Substitutions in a nanobody against a plasmid stabilization protein

A glutamate on the first helix of the target, a plasmid stabilization protein, marks this site: in the starting complex, the backbone of the nanobody's CDR2 loop hydrogen-bonds to it. Nearby lie a short strand and a second helix bearing a hydrophobic patch. All structures and outcomes here are computed rather than measured, with each change in binding reflecting how a structure prediction model rates that mutant's interface.

Target sequence: MIAYLTAEAESDLEQLGDYIAQDNPSRALSFVLELHDKCLSLADAPLGFPLVARFEHHGIRRRPHGNYLIFYRIDAERVNVVHILHGSMEYTHLLFEE

Starting nanobody: QLQLVESGGGLVQPGGSLRLSCEASGFISDYNDYGWYRQAPGKQRELVAFIGAYGLKLYADSVKGRFTISRDNAKNTVYLQMNSLRPEDTAIYYCATTLPGKSILNDPYTYWGKGTPVTVSS

Predicted structure:
Amino acid sequence: MIAYLTAEAESDLEQLGDYIAQDNPSRALSFVLELHDKCLSLADAPLGFPLVARFEHHGIRRRPHGNYLIFYRIDAERVNVVHILHGSMEYTHLLFEE
Amino acid sequence: QLQLVESGGGLVQPGGSLRLSCEASGFISDYNDYGWYRQAPGKQRELVAFIGAYGLKLYADSVKGRFTISRDNAKNTVYLQMNSLRPEDTAIYYCATTLPGKSILNDPYTYWGKGTPVTVSS
């Protein structure tokens, strides 16, 4: 099983890296790479993190890393990382609104 | 098999520019991530720039604002535009990639080019 980041997840990483770099430029690179590696490692244990509470039927799981949350789903033979968002955001609106 | 060939290195004066190219061939996909690394004599190899499958771009603080990474999937080529070069940028520059789903920071899964030397000197 292989983990992939979506275009939205890569955009989220770039944006959070730019945000951190305003105050801590040397940490921005290392932290984004840590998050990227955490996304890839989801393939090792894709069921290892819980579904988003009260939205379990969407199949989206969340993995915390620092103040950020990695949102992913399992699609047949791959793990798809769909968003990486700050834990203070109203992410249910972003993830589950149609 | 997967191969990476770098080009565009050379001797340049401080303040000058170079454009490095990395052409990938063999078993490659649009999902590969790429990195440019450099190694100066007596120093450890360091990541200079990273580019993801969907255009995520990351830079070491020492080169941010001066270097730009880009990719052209139609040509399986990754570029590093290096502007405002300094003597401290003197190093052998390596292109790297990994299989989809593998970390470019994990040496056992990383494919490396042979490197292209860059010298910034008066």

Numbering is sequential along each chain and follows no antibody scheme. The glutamate is the target's Glu10, and the patch comprises its Leu29, Val32 and Leu33. Each mutant is made from the running best, initially the starting nanobody, and compared with it.

Mutant 1. A53K/S103M replaces Ala53 in CDR2, whose backbone hydrogen-bonds to target Glu10, and Ser103 in CDR3, which hydrogen-bonds to target Asp37. The mutant is a far poorer predicted binder and is dropped. It cannot be placed on the target with confidence, so its contacts are unknown. Added bulk at 53 or the missing hydroxyl at 103 could be responsible.

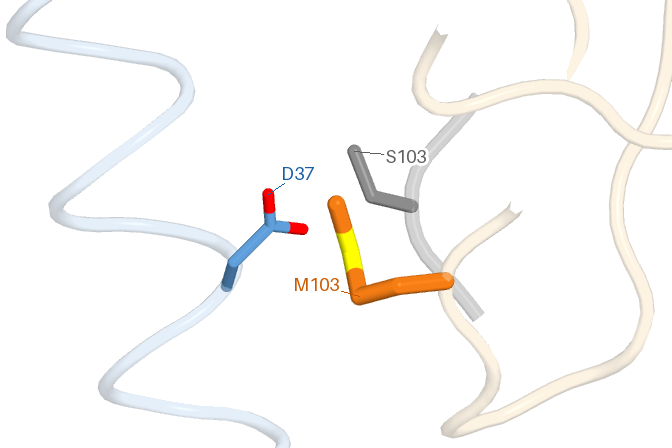
S103M near target Asp37, with the old binder laid onto the new pose, the old side chain gray, the new one orange and the target blue. Only one of the repeated predictions is pictured each time, with dashes for its possible hydrogen bonds; the text goes by what most predictions agree on, which may be fewer bonds.

Mutant 2. Y54F removes the hydroxyl from Tyr54 in CDR2, which lies against target Leu5, Thr6, Ala7 and Glu10 and makes a backbone hydrogen bond to Glu10. The substitution is predicted to be neutral and is not kept. Phe54 makes the same contacts, suggesting that the hydroxyl contributes little.

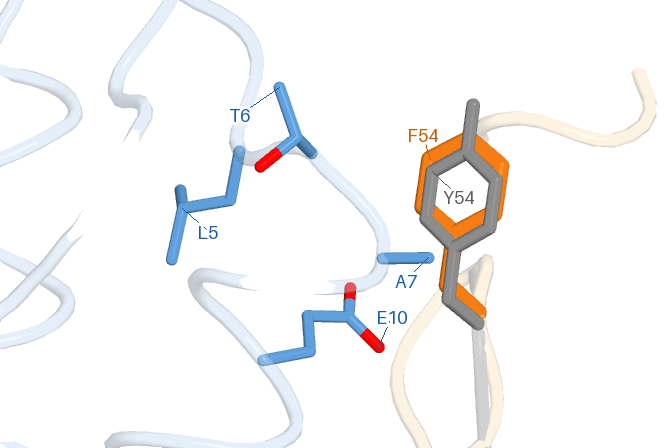
Y54F beside target Leu5, Thr6, Ala7 and Glu10.

Mutant 3. Y54A cuts the same tyrosine, which spans target Leu5 to Ala7 and Glu10, back to a methyl group. This gives a better predicted binder and a new running best. Ala54 keeps the packing on Ala7 and Glu10 and the backbone bond, but no longer reaches Leu5 or Thr6. Hydrogen bonds from binder Asp33 to target His36 and from binder Ala53 to Glu10 also disappear. The loop may settle more easily without the ring, though the contacts alone do not explain the gain.

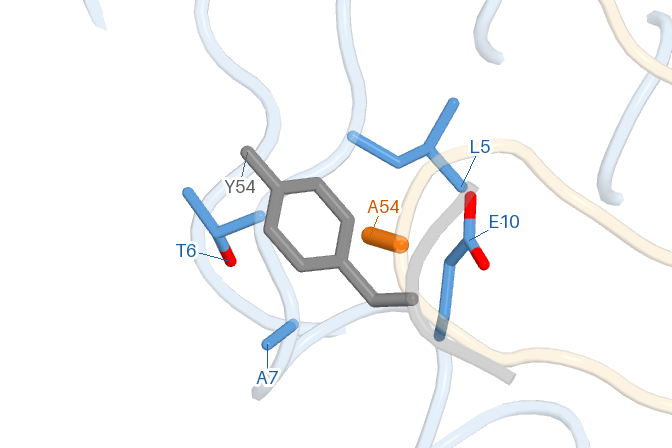
Y54A beside target Leu5, Thr6, Ala7 and Glu10.

Mutant 4. P108G exchanges a CDR3 proline that has no lasting contact with the target for glycine. It is predicted to be beneficial and joins Y54A in the running best. Gly108 makes no regular contact either. Proline restricts the backbone while glycine frees it, so CDR3 may adopt a more suitable shape.

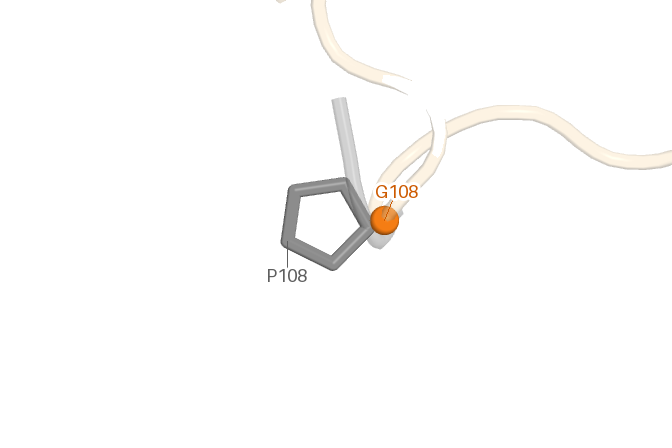
P108G, with no target residue close enough to be drawn.

Mutant 5. Y109E/T110V alters the next two CDR3 residues, neither of which consistently touches the target. The result is a better predicted binder, and both substitutions are carried forward. Glu109 adds a charge and Val110 trades a hydroxyl for a methyl, but both stay out of the interface. The effect is presumably indirect and cannot be assigned to either alone.

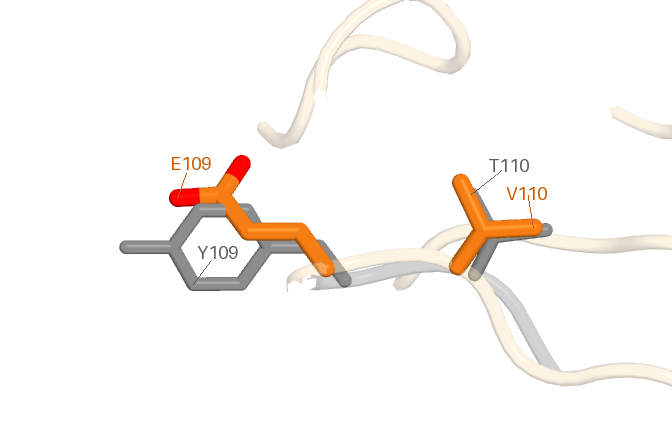
Y109E/T110V, with no target residue near enough to show.

Mutant 6. F50V shrinks Phe50 in CDR2, which lay against target His36 at the start and rests on target Leu33 in the running best. The change is predicted to be strongly deleterious, so Phe50 stays. Val50 falls short of the target, binder Leu105 leaves target Asp37, and the backbone hydrogen bond from binder Lys57 to target Glu14, present in the running best, is lost. The ring probably fills space that valine leaves empty.

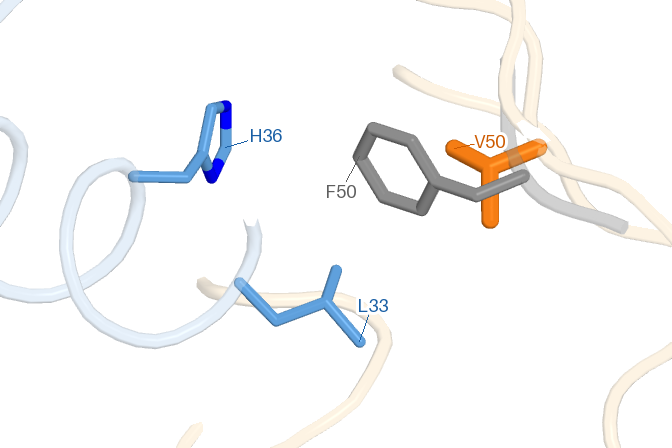
F50V with target Leu33 and His36.

Mutant 7. A54E puts a carboxylate in place of Ala54, which touches target Ala7 and Glu10 and bonds to the latter through its backbone. A much poorer predicted binder results, and it is discarded. Glu54 still touches Glu10, but the Ala7 contact and the backbone bond are gone, as is binder Lys57's bond to target Glu14. Repulsion between Glu54 and Glu10 is a plausible cause.

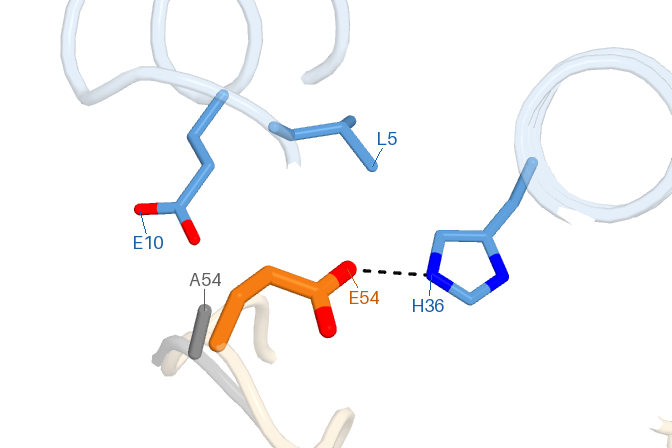
A54E with target Leu5, Glu10 and His36, the old binder laid onto the new pose.

Mutant 8. S103N/I104F changes Ser103, which sits against target Asp37 and hydrogen-bonds to it, and Ile104, which only grazes target Leu33. The pair is predicted to be deleterious and is not kept. Asn103 touches Asp37 without the hydrogen bond, Phe104 finds no regular partner, and binder Lys57 loses its bond to target Glu14. Serine's short hydroxyl may suit the carboxylate better, although either substitution could be at fault.

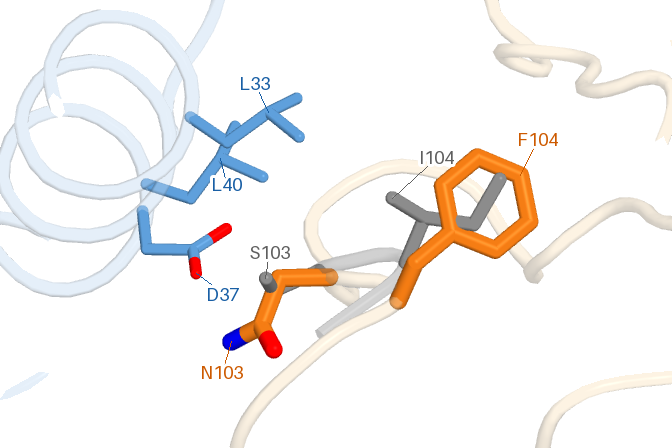
S103N/I104F with target Leu33, Asp37 and Leu40.

Mutant 9. N106D turns an amide into an acid at a CDR3 position that brushes target Asp37. Predicted binding is essentially unchanged, and the running best keeps Asn106. Asp106 has no persistent contact, so the original light touch seems dispensable.

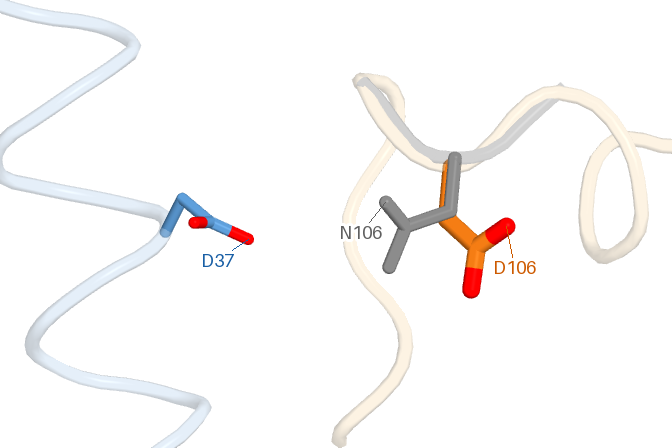
N106D near target Asp37.

Mutant 10. L58I/P100F replaces Leu58 in CDR2, which covers target Leu29, Val32 and Leu33, and Pro100 in CDR3, which skims target Ile2 and Tyr4. Together they make a far poorer predicted binder, and neither is retained. Ile58 holds Leu29 and Val32 but misses Leu33, Phe100 leans on Ile2, and binder Lys57 no longer bonds to target Glu14. Isoleucine's earlier branch may fit the patch less well, or losing the proline may reshape CDR3.

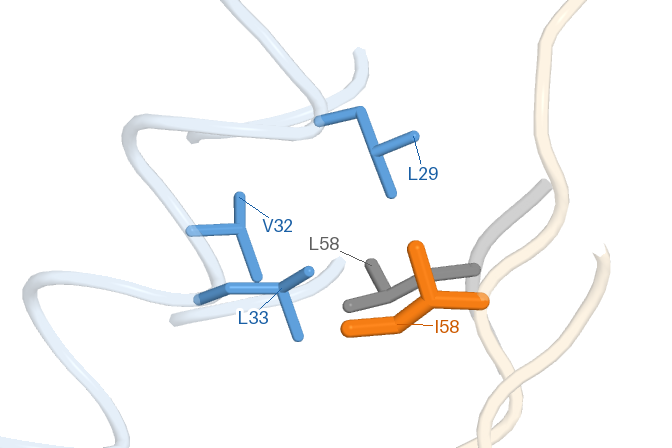
L58I against target Leu29, Val32 and Leu33.

Mutant 11. L56D places a charge at Leu56 in CDR2, which nestles among target Glu10, Leu13 and Glu14 and makes a backbone hydrogen bond to Glu10. It is predicted to be severely deleterious, and the leucine stays. No reliable arrangement of the complex emerges. Aspartate likely both removes hydrophobic packing and repels the target's two glutamates.

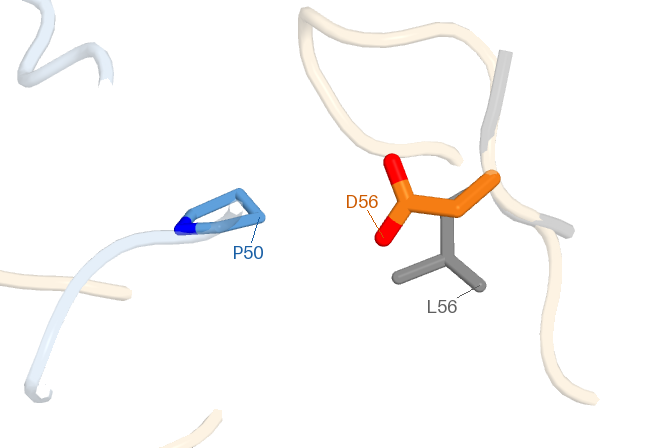
L56D with target Pro50, the old binder laid onto the new pose.

Mutant 12. G52S/L105F enlarges Gly52 in CDR2, in marginal contact with target Glu10, and Leu105 in CDR3, which lies on target Leu33 and Asp37. This mutant is a much poorer predicted binder and is set aside. Its placement is too uncertain for contacts to be read. Crowding is conceivable at either position.

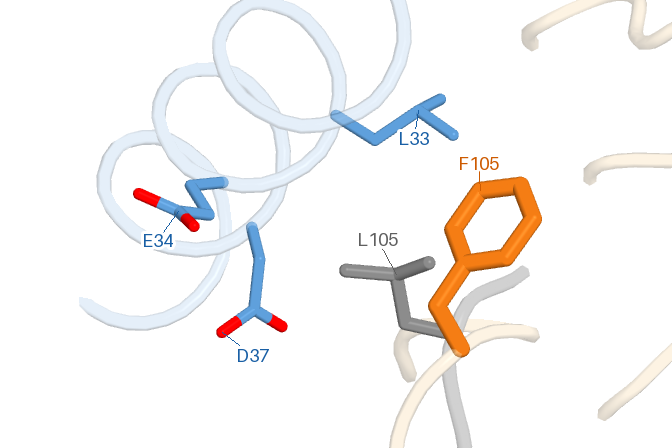
L105F with target Leu33, Glu34 and Asp37.

Mutant 13. G52L changes only Gly52, at the edge of target Glu10. The substitution is predicted to be strongly deleterious, leaving the running best as it is. Leu52 presses on target Glu10 and His36, while binder Asp33 regains its bond to His36 and moves clear of Glu10's like charge. However, binder Ala54 loses target Ala7 and binder Lys57 loses target Glu14. The bulk probably wedges CDR2 out of position, outweighing the new contacts.

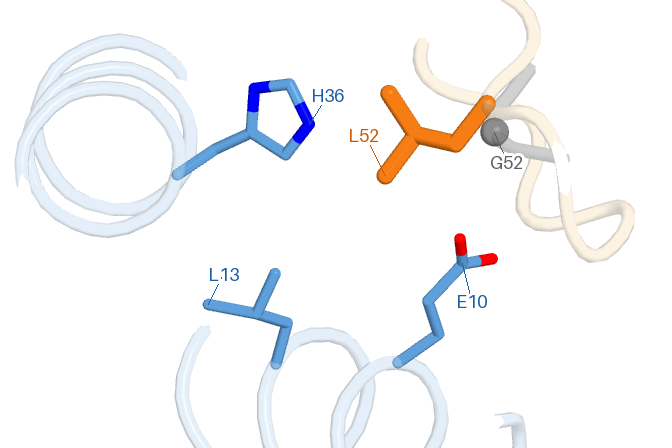
G52L with target Glu10, Leu13 and His36.

Mutant 14. A54R brings a long, positive side chain to the position where Ala54 meets target Ala7 and Glu10. It is predicted to be neutral, and alanine is retained. Arg54 preserves both contacts and the backbone bond and reaches target Thr6, while binder Ala53 bonds to Glu10 again. The arginine also approaches target Arg78, and that repulsion may cancel the gains.

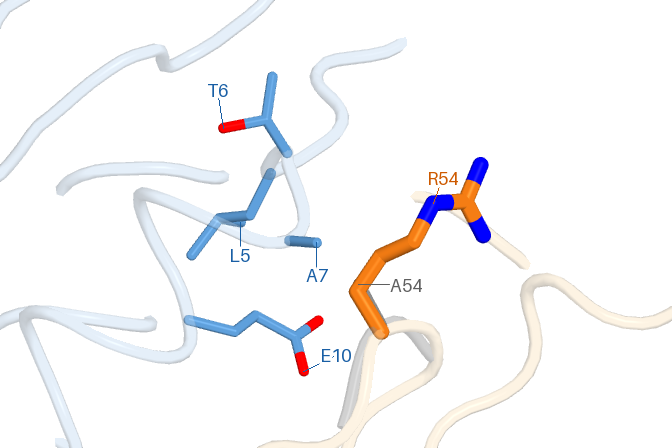
A54R beside target Leu5, Thr6, Ala7 and Glu10.

Mutant 15. A54S adds a hydroxyl to the Ala54 methyl group facing target Ala7 and Glu10. The outcome is a far poorer predicted binder, which is dropped. Like glutamate here, Ser54 touches only Glu10 and lacks the backbone bond, and binder Lys57's bond to target Glu14 goes too. Size cannot be the explanation, since arginine is tolerated. A polar group so near the backbone may disturb the loop's hydrogen bonding.

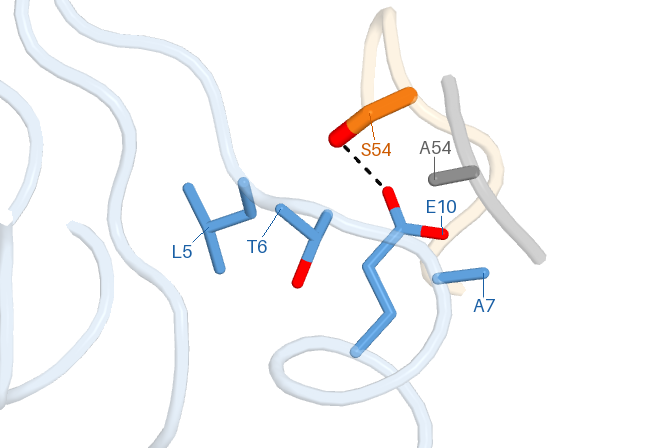
A54S beside target Leu5, Thr6, Ala7 and Glu10.

Mutant 16. Y31L/A54P replaces Tyr31 in CDR1, which rests on target Tyr4, and Ala54, the neighbor of target Ala7 and Glu10. The combination is predicted to be highly deleterious and is not adopted. Leu31 touches target Ile2 and Tyr4, and Pro54 only Glu10. Binder Phe50 and Leu56 reach target His36, binder Lys102 forms a salt bridge with target Asp44, and binder Asp33 draws away from Glu10, but binder Lys57 loses its bond to target Glu14. Proline has no backbone NH to donate to Glu10, a likely cost, although Y31L may contribute.

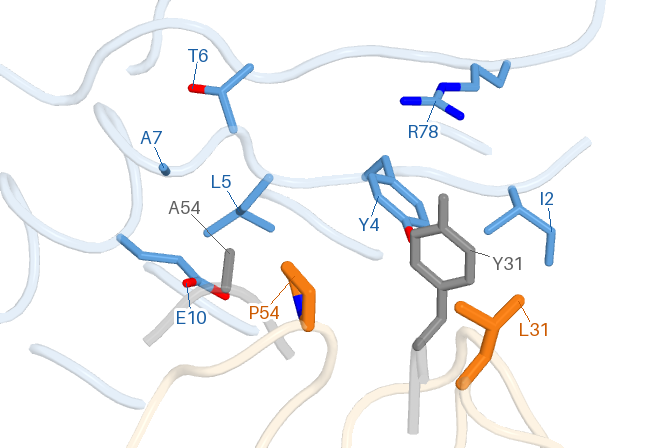
Y31L/A54P with target residues including Ile2, Tyr4, Ala7 and Glu10.

The best design overall is mutant 5, carrying Y54A/P108G/Y109E/T110V. It is a far better predicted binder than the starting nanobody, and its interface is modelled with confidence.

Final nanobody: QLQLVESGGGLVQPGGSLRLSCEASGFISDYNDYGWYRQAPGKQRELVAFIGAAGLKLYADSVKGRFTISRDNAKNTVYLQMNSLRPEDTAIYYCATTLPGKSILNDGEVYWGKGTPVTVSS

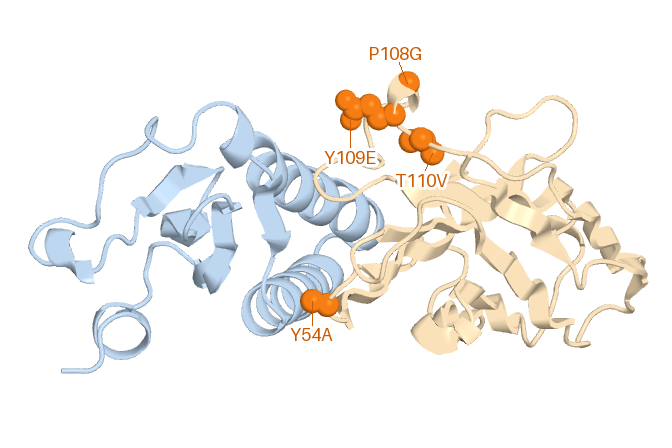
The final complex, with the target pale blue, the binder pale orange and side chains that differ from the start as orange spheres.

The predictions favor a binder whose CDR2 backbone grips the target's acidic first helix, with Ala54, Gly55 and Leu56 bonding to target Glu10 and Lys57 to target Glu14. That last bond is missing from every poorer mutant whose contacts can be read. The loop does best with glycine at 52 and a residue at 54 that keeps both the backbone bond and the contact with target Ala7, as alanine and arginine do.

Hydrophobic side chains supply the modelled packing: binder Leu56 on target Leu13, binder Leu58 across target Leu29, Val32 and Leu33, and binder Phe50 and Leu105 on Leu33. Around them, the binder's Ser103, Tyr31, Leu47 and Asp61 meet the target's Asp37, Tyr4, Leu29 and Pro25 respectively, and binder Lys64 forms a salt bridge with target Asp18. Away from the interface, the predictions prefer Gly108 and the Glu109/Val110 pair in CDR3. They disfavor acidic residues at binder positions 54 and 56, serine at 54, leucine at 52 and valine at 50, and they do not reward extra contacts gained at the expense of the CDR2 backbone's hold on Glu14.